Scientist: The target is an acyltransferase from the Bacteroidota/Chlorobiota group: MSLASRTTQAPGGPGARRRAGRLVPYQPHPVNQLTATAMHILSTITRRIDKRRAELEAAGEPAGPIALARILWRGMFHIISARWYLRGCSRRGRMVSTIGKPMIRATGTIELDDEVRIISWPVQAKILVDRPGAVLKVGRNSRLNGLHLSVSHSVTIGDNVRIAPYTIIIDNDYHKVDDHFSDEGSRAGIVIEDNVWIAMDARILKGVRIGEGAVVALGALVTRDVPPWSVVAGVPAKVIKTLTPTLS

The starting design is a 70-residue minibinder: EFYFDDDFKFFFKFDDGRLELYFGYDNGDFTVDFKFDDNGDLDLYLNPSSEDDEEKALKAFLKFFEFVFD

Structure prediction before any mutation:
């Protein structure tokens, strides 16, 4: 890792500069090198910065360059801390972040794809992959917030999944009630498909597939597969609503 | 320089009220500058190495801003 020198400089002429921070148009100068896509992205960045600055000003908080730098530093710190806290993971994608310190046991394989967030504040996330050969895979842009995840066989979490605090996901049973010293309890993989939202305090048991776009309501005990684009609730969870799939 | 991954590097400095961010990508470098002018307006400034690199860098930067401001 190289600490930066101060030799990186802005390019020459101000004519290539893009204005932000108020309703000044993005005006690439006569060389006109930006595509429509690049101009749209830049305007989105500007609107986001302006919105944040306005929020800070409305709250009576500093909204100058130092304040913006502190916000950017905090975000970078969450990415940097993930390199340390998640060092036991077998693969960690780009921009994986941690807020707070998770409890990680990586006896087996843990693979986290790009932009995964592990959130351990205020509730500590626990990710326990306790057997050689056990596999946890978490897809792009998924957020694991304050959950208890115990993997003895396999858990696959897709892209854009949101898991709220206090949720428990366990792909095994330890043993039957009448044979507590047996470690031959059954294991069956769990699959949580893309775009699933799991509310707080849900319980996901072994062998369950939660279909794309499904919603698991607060406190639900999921013992069976959940159809795509369905809301399930209750103990045991049952479908209470069908959702309209997101159109591509 | 700060690195998120092997593919990225990230550098910043303050100079005369200007926040200068260097955001490197695996096949090109560019600078993203933040400066408040005397009226409090925010300027962004880019020095792209190519149009393709510019779009990739802007997309990556947008993701970072969305992460930070989320």
């Amino acid at each position: 890792m190289s600490l930066a020198s101060r030799t990186t400089q802005a390019p020459g002429g101000p004519g290539a500069r893009r204005r932000a921070g108020r309703l000044v148009p993005y005006q690439p100068h006569p060389v006109n090198q930006l595509t429509a896509t690049a101009m749209h992205i830049l305007s989105t960045i500007t609107r986001r910065i302006d919105k944040r600055r306005a929020e800070l000003e409305a709250a009576g908080e500093p909204a100058g360059p130092i304040a913006l730098a502190r916000i950017l530093w905090r975000g970078m710190f969450h990415i940097i801390s993930a390199r340390w806290y998640l060092r036991g993971c077998s693969r960690r994608g780009r921009m994986v972040s941690t807020i707070g310190k998770p409890m990680i046991r990586a006896t087996g394989t843990i693979e986290l794809d790009d932009e995964v967030r592990i959130i351990s504040w205020p509730v500590q996330a626990k990710i326990l992959v306790d057997r050689p050969g056990a596999v946890l895979k978490v897809g792009r842009n998924s957020r694991l917030n304050g959950l208890h995840l115990s993997v003895s066989h396999s858990v696959t979490i897709g892209d854009n999944v949101r898991i709220a605090p206090y949720t428990i996901i366990i792909d095994n049973d330890y043993h039957k009630v009448d044979d507590h010293f047996s470690d031959e309890g059954s294991r069956a993989g769990i699959v949580i498909e893309d775009n699933v939202w799991i509310a707080m305090d849900a319980r996901i048991l072994k062998g369950v597939r939660i279909g794309e776009g499904a919603v698991v309501a607060l406190g639900a005990l999921v013992t069976r597969d959940v159809p795509p684009w369905s809301v399930v609730a209750g103990v045991p969870a049952k479908v209470i609503k069908t959702l309209t799939p997101t159109l591509s | 320089e700060f690195y998120f991954d092997d593919d990225f590097k990230f550098f910043f400095k303050f100079d005369d009220g200007r926040l200068e961010l260097y955001f490197g990508y695996d096949n090109g470098d560019f600078t993203v500058d933040f400066k408040f002018d005397d009226n409090g307006d925010l300027d962004l400034y880019l020095n792209p190495s190519s149009e393709d690199d510019e779009e990739k860098a802007l997309k990556a930067f947008l993701k970072f801003f969305e992460f930070v401001f989320d």

How does it sit?

Colleague: Its five strands and helix meet a largely hydrophobic, helical target surface, including I45, I49, L72, M76 and I79, bordered by arginines. All structures and binding effects here are computed, and none has been tested experimentally.

Scientist: What does L21→V do? That third-strand leucine grazes target L72.

Colleague: Predicted binding is about the same, so the starting design stays. The mutant's pose is uncertain, but the leucine probably contributes little.

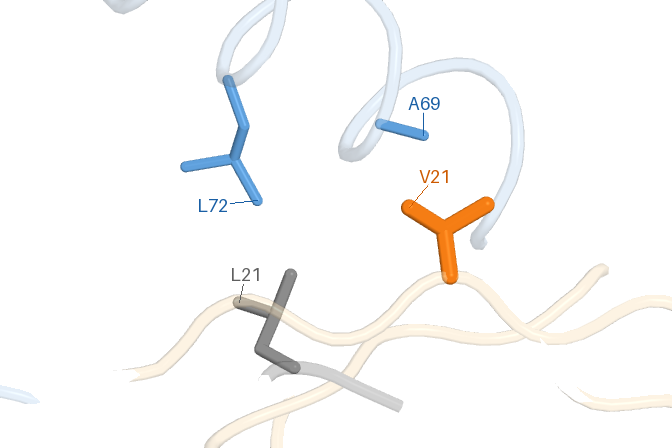
L21→V near target A69 and L72, with the old side chain gray, the new one orange and target residues blue. These views use one predicted model apiece and draw its polar contacts as dashes; a bond that most other predictions lack is treated as absent in the text.

Scientist: And R18→H + F64→I + F65→R? Binder R18 has no steady contact. In the helix, F64 rests against target L72, M76, I79 and M95, and F65 against target I45, I49 and L72.

Colleague: This is a poorer predicted binder, with no reliable pose. Putting charge into a hydrophobic patch may be costly, though the mutations cannot be judged separately.

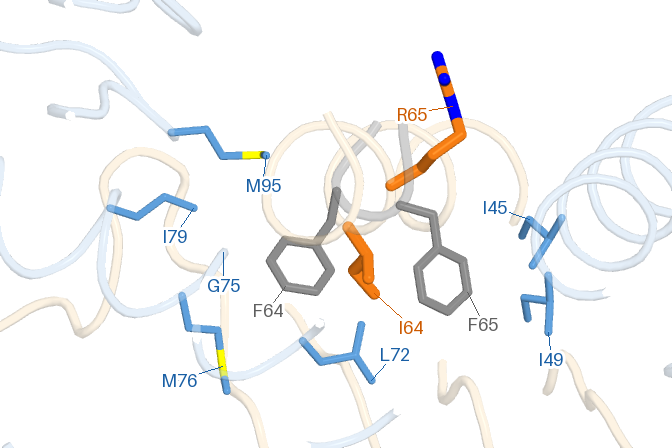
F64→I and F65→R among target I45, I49, L72, M76, I79 and M95.

Scientist: What about F12→A, where the second strand meets target W73?

Colleague: Expected affinity hardly changes. The pose is unresolved, but the ring appears dispensable here.

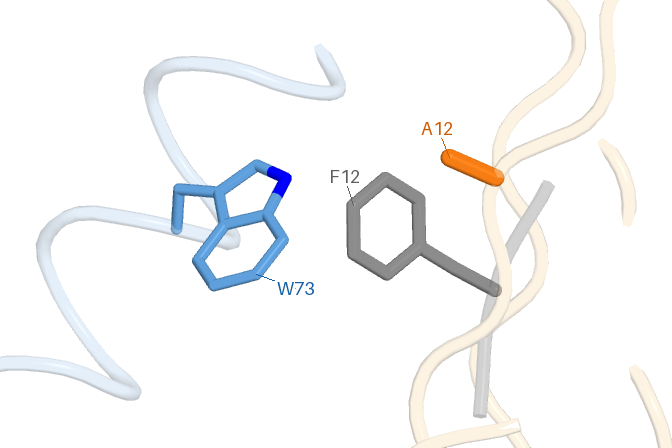
F12→A beside target W73.

Scientist: Y3→F alters a first-strand residue that brushes target S2 and R83.

Colleague: It is predicted to bind about equally well. In a shifted pose, its backbone hydrogen-bonds to target R83, which requires no particular side chain.

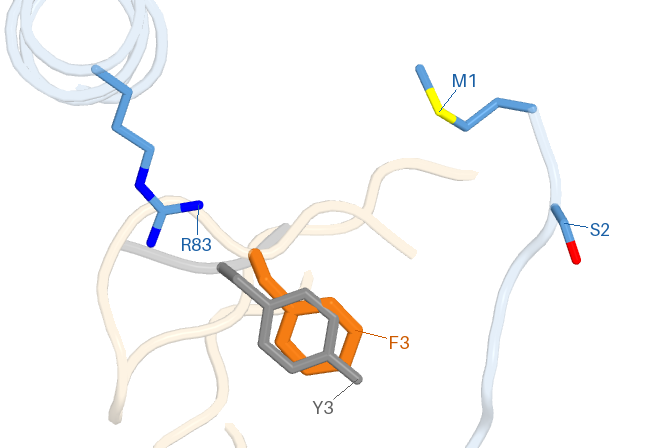
Y3→F near target M1, S2 and R83.

Scientist: How about D43→E + E51→Q + F65→K? Binder D43 skims target R19, and E51 skims target Q33 and T35. F65 sits on the target's I45, I49 and L72.

Colleague: The combination is predicted to weaken binding, and its placement is uncertain. Both mutants with a positive charge at 65 fare worse, which is suggestive, but neither isolates it.

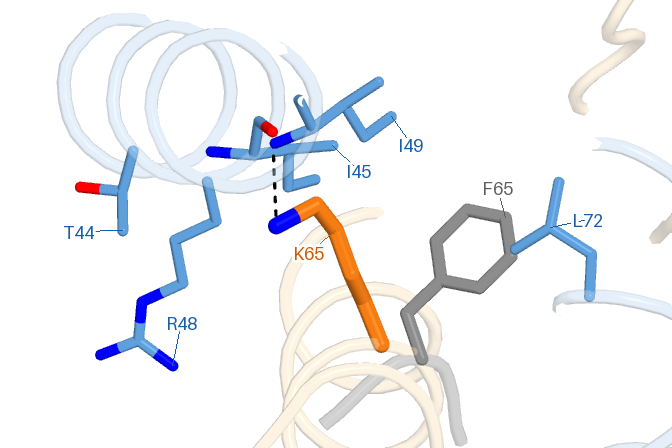
F65→K near target I45, R48, I49 and L72.

Scientist: And D43→W, at that light fifth-strand contact with target R19?

Colleague: Predicted binding stays level, so the starting design remains the current lead. The tryptophan reaches target V24 and P25, while binder F36 and L42 leave target P65 and I49. Gains and losses may cancel.

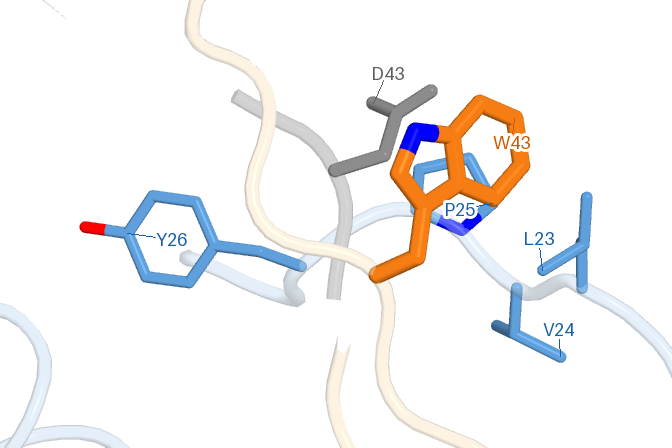
D43→W beside target L23, V24, P25 and Y26.

Scientist: Y45→K replaces a fifth-strand tyrosine lying against target R17.

Colleague: That is a better predicted binder and becomes the current lead. The lysine has no steady partner, but the pose moves: binder Y25 hydrogen-bonds to target R94 and binder L44 meets target I45, while binder L58 and K59 leave target I41. The benefit may come from this reseating.

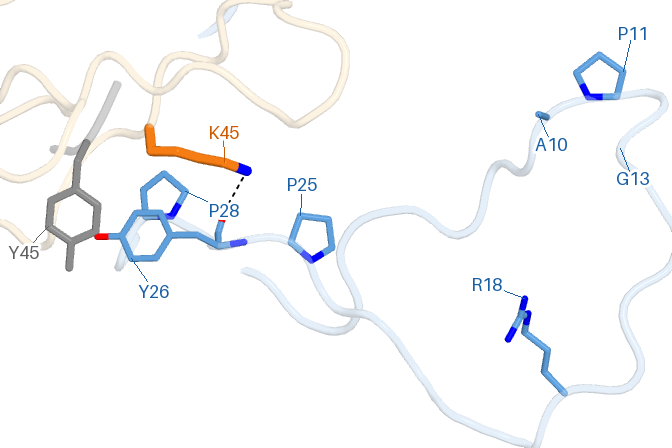
Y45→K with target P11, R18, P25, Y26 and P28.

Scientist: What of F4→W? In the current lead, this first-strand ring touches target M76 and I80.

Colleague: There is little change in expected affinity, and it is not kept. The tryptophan makes no lasting contact, suggesting that packing here is optional.

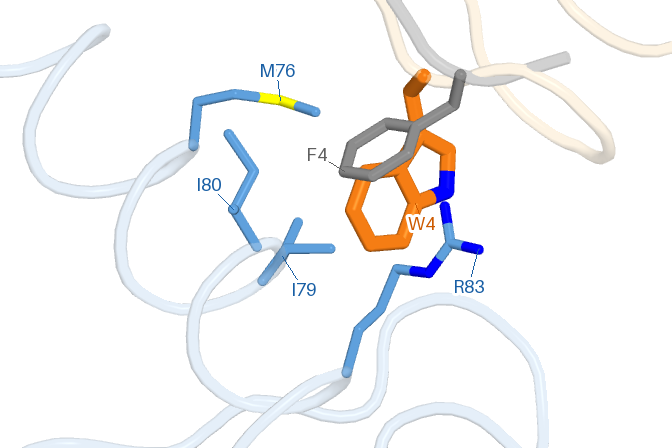
F4→W near target M76, I79, I80 and R83.

Scientist: Take E1→M + F12→M + F69→L. Binder E1 has no steady partner, F12 touches target W73, and F69, ending the helix, touches target I49, R52 and I71.

Colleague: Together they are predicted to strengthen binding, and all carry forward. Binder M1 stays free, M12 meets target A69 and L72, and L69 meets target R48, I49 and R52. Nonaromatic side chains may fit the shifted pose more easily, but no single mutation can take the credit.

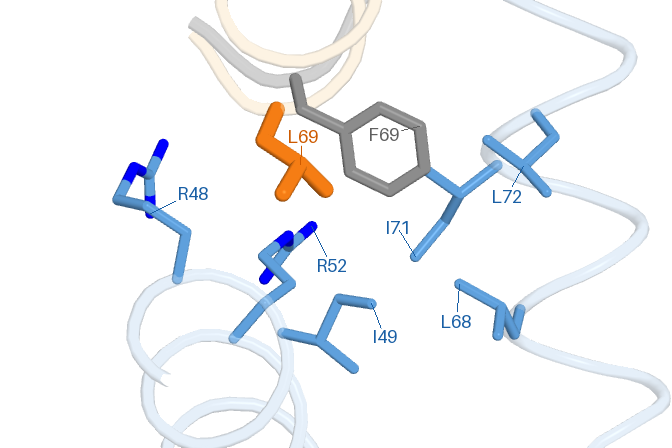
F69→L among target R48, I49, R52 and I71.

Scientist: And Y25→Q? That third-strand tyrosine now only grazes target R94.

Colleague: The mutant is predicted to bind worse. Glutamine finds no stable partner, and binder F4 loses target I80 as the pose shifts. Such a faint original contact hardly explains the result.

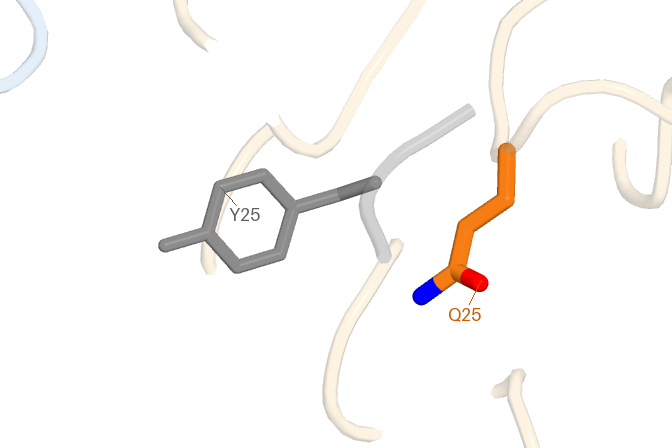
Y25→Q, with no target residue close enough to be drawn.

Scientist: Y25→H puts a different ring at that same contact with target R94.

Colleague: It is expected to reduce affinity too. Histidine also lacks a steady contact. Perhaps tyrosine's longer reach matters, or it supports the binder's own sheet.

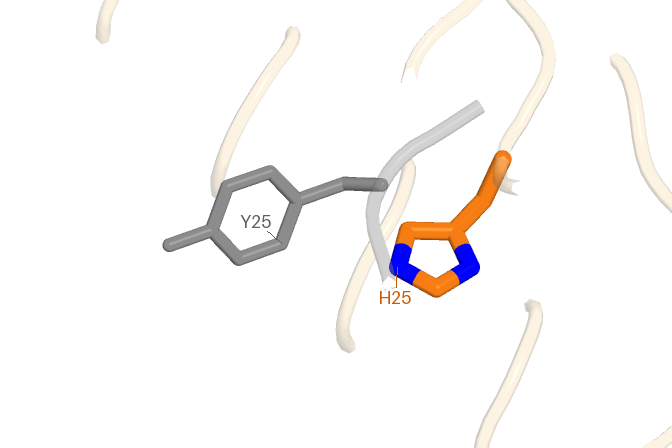
Y25→H, with no target residue within drawing range.

Scientist: What happens with F67→K? This helix residue lies against target G75, S97 and R117.

Colleague: Predicted binding weakens. The lysine sits near target R117, probably trading ring packing for charge repulsion. Binder L69 also slips off target I49 and R52.

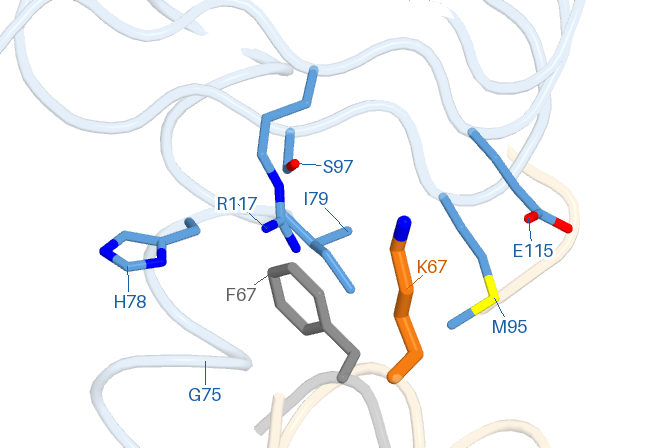
F67→K near target G75, S97, E115 and R117.

Scientist: And F36→L, on the fourth strand? The ring spans target R53, G64, P65 and L68.

Colleague: That makes a poorer predicted binder. Of those partners, leucine keeps only target L68, so it is probably too small to cover the patch.

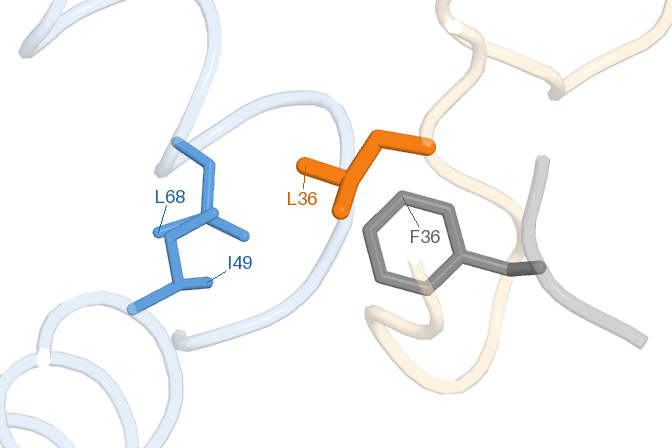
F36→L beside target I49 and L68.

Scientist: F65→M changes the helix residue resting on target I45, I49 and L72.

Colleague: It is expected to enhance affinity and becomes the current lead. Methionine keeps the same partners, while binder F10 gains target L72 and binder F4 loses target M76. Unlike lysine or arginine, it offers flexibility without charge, which plausibly suits this hydrophobic patch.

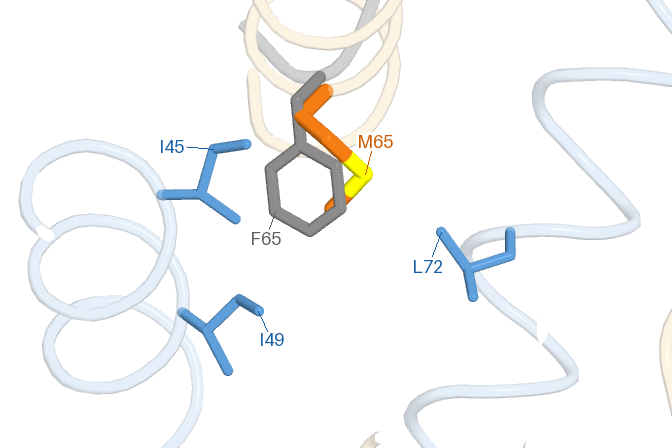
F65→M against target I45, I49 and L72.

Scientist: How about F10→M? That second-strand ring touches target L72 and M76.

Colleague: This mutant is predicted to bind better and takes over as the current lead. Methionine retains only target M76, but binder F14 gains target A69 and binder L19 gains target L72, although some other contacts lapse. Less bulk may let the sheet settle more favorably.

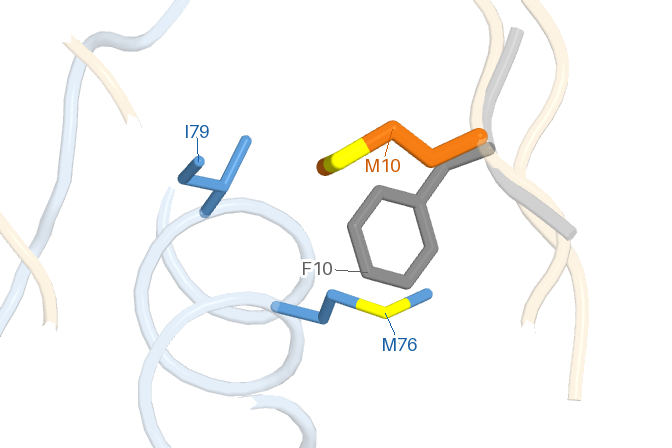
F10→M near target M76 and I79.

Scientist: And F14→A, farther along that strand, where the ring covers target P65, I66 and A69?

Colleague: It is predicted to weaken binding. Alanine holds none of those contacts, and binder L19 and F34 both lose target L72. The ring probably anchors this edge of the sheet.

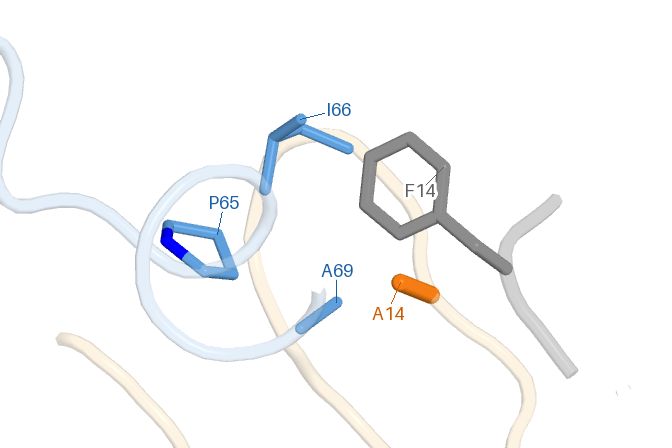
F14→A beside target P65, I66 and A69.

Scientist: Which design comes out best overall?

Colleague: The one carrying E1→M + F10→M + F12→M + Y45→K + F65→M + F69→L. It is a far better predicted binder than the start, with a confidently modeled interface: MFYFDDDFKMFMKFDDGRLELYFGYDNGDFTVDFKFDDNGDLDLKLNPSSEDDEEKALKAFLKFMEFVLD

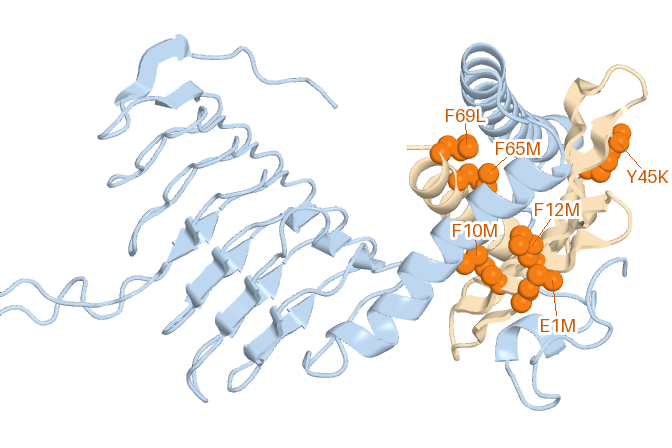
The final complex, with the target pale blue, the binder pale orange and side chains that differ from the start as orange spheres.

Scientist: So what does this target want from a binder?

Colleague: The predictions favor broad hydrophobic coverage, with flexible side chains in the middle. Methionine suits binder position 65, against target I45, I49 and L72, and position 10, against target M76. Binder M12 and L69 fit this pattern, though they arrive together and their separate value is unknown.

Around that center, the predictions favor keeping aromatic rings: binder F14 and F36 near target P65, F67 against target R117, and Y25, which hydrogen-bonds to target R94 in the final model. Binder F64 adds hydrophobic packing, and D5, D7, D26 and E66 pair with target arginines, though none of these is varied alone. Lysine is favored over tyrosine at binder position 45, apparently indirectly.

The predictions argue against shrinking the rings at binder positions 14, 25 and 36, and against positive charge at 67 and probably 65. Extra bulk at 4 or 43 brings no predicted gain.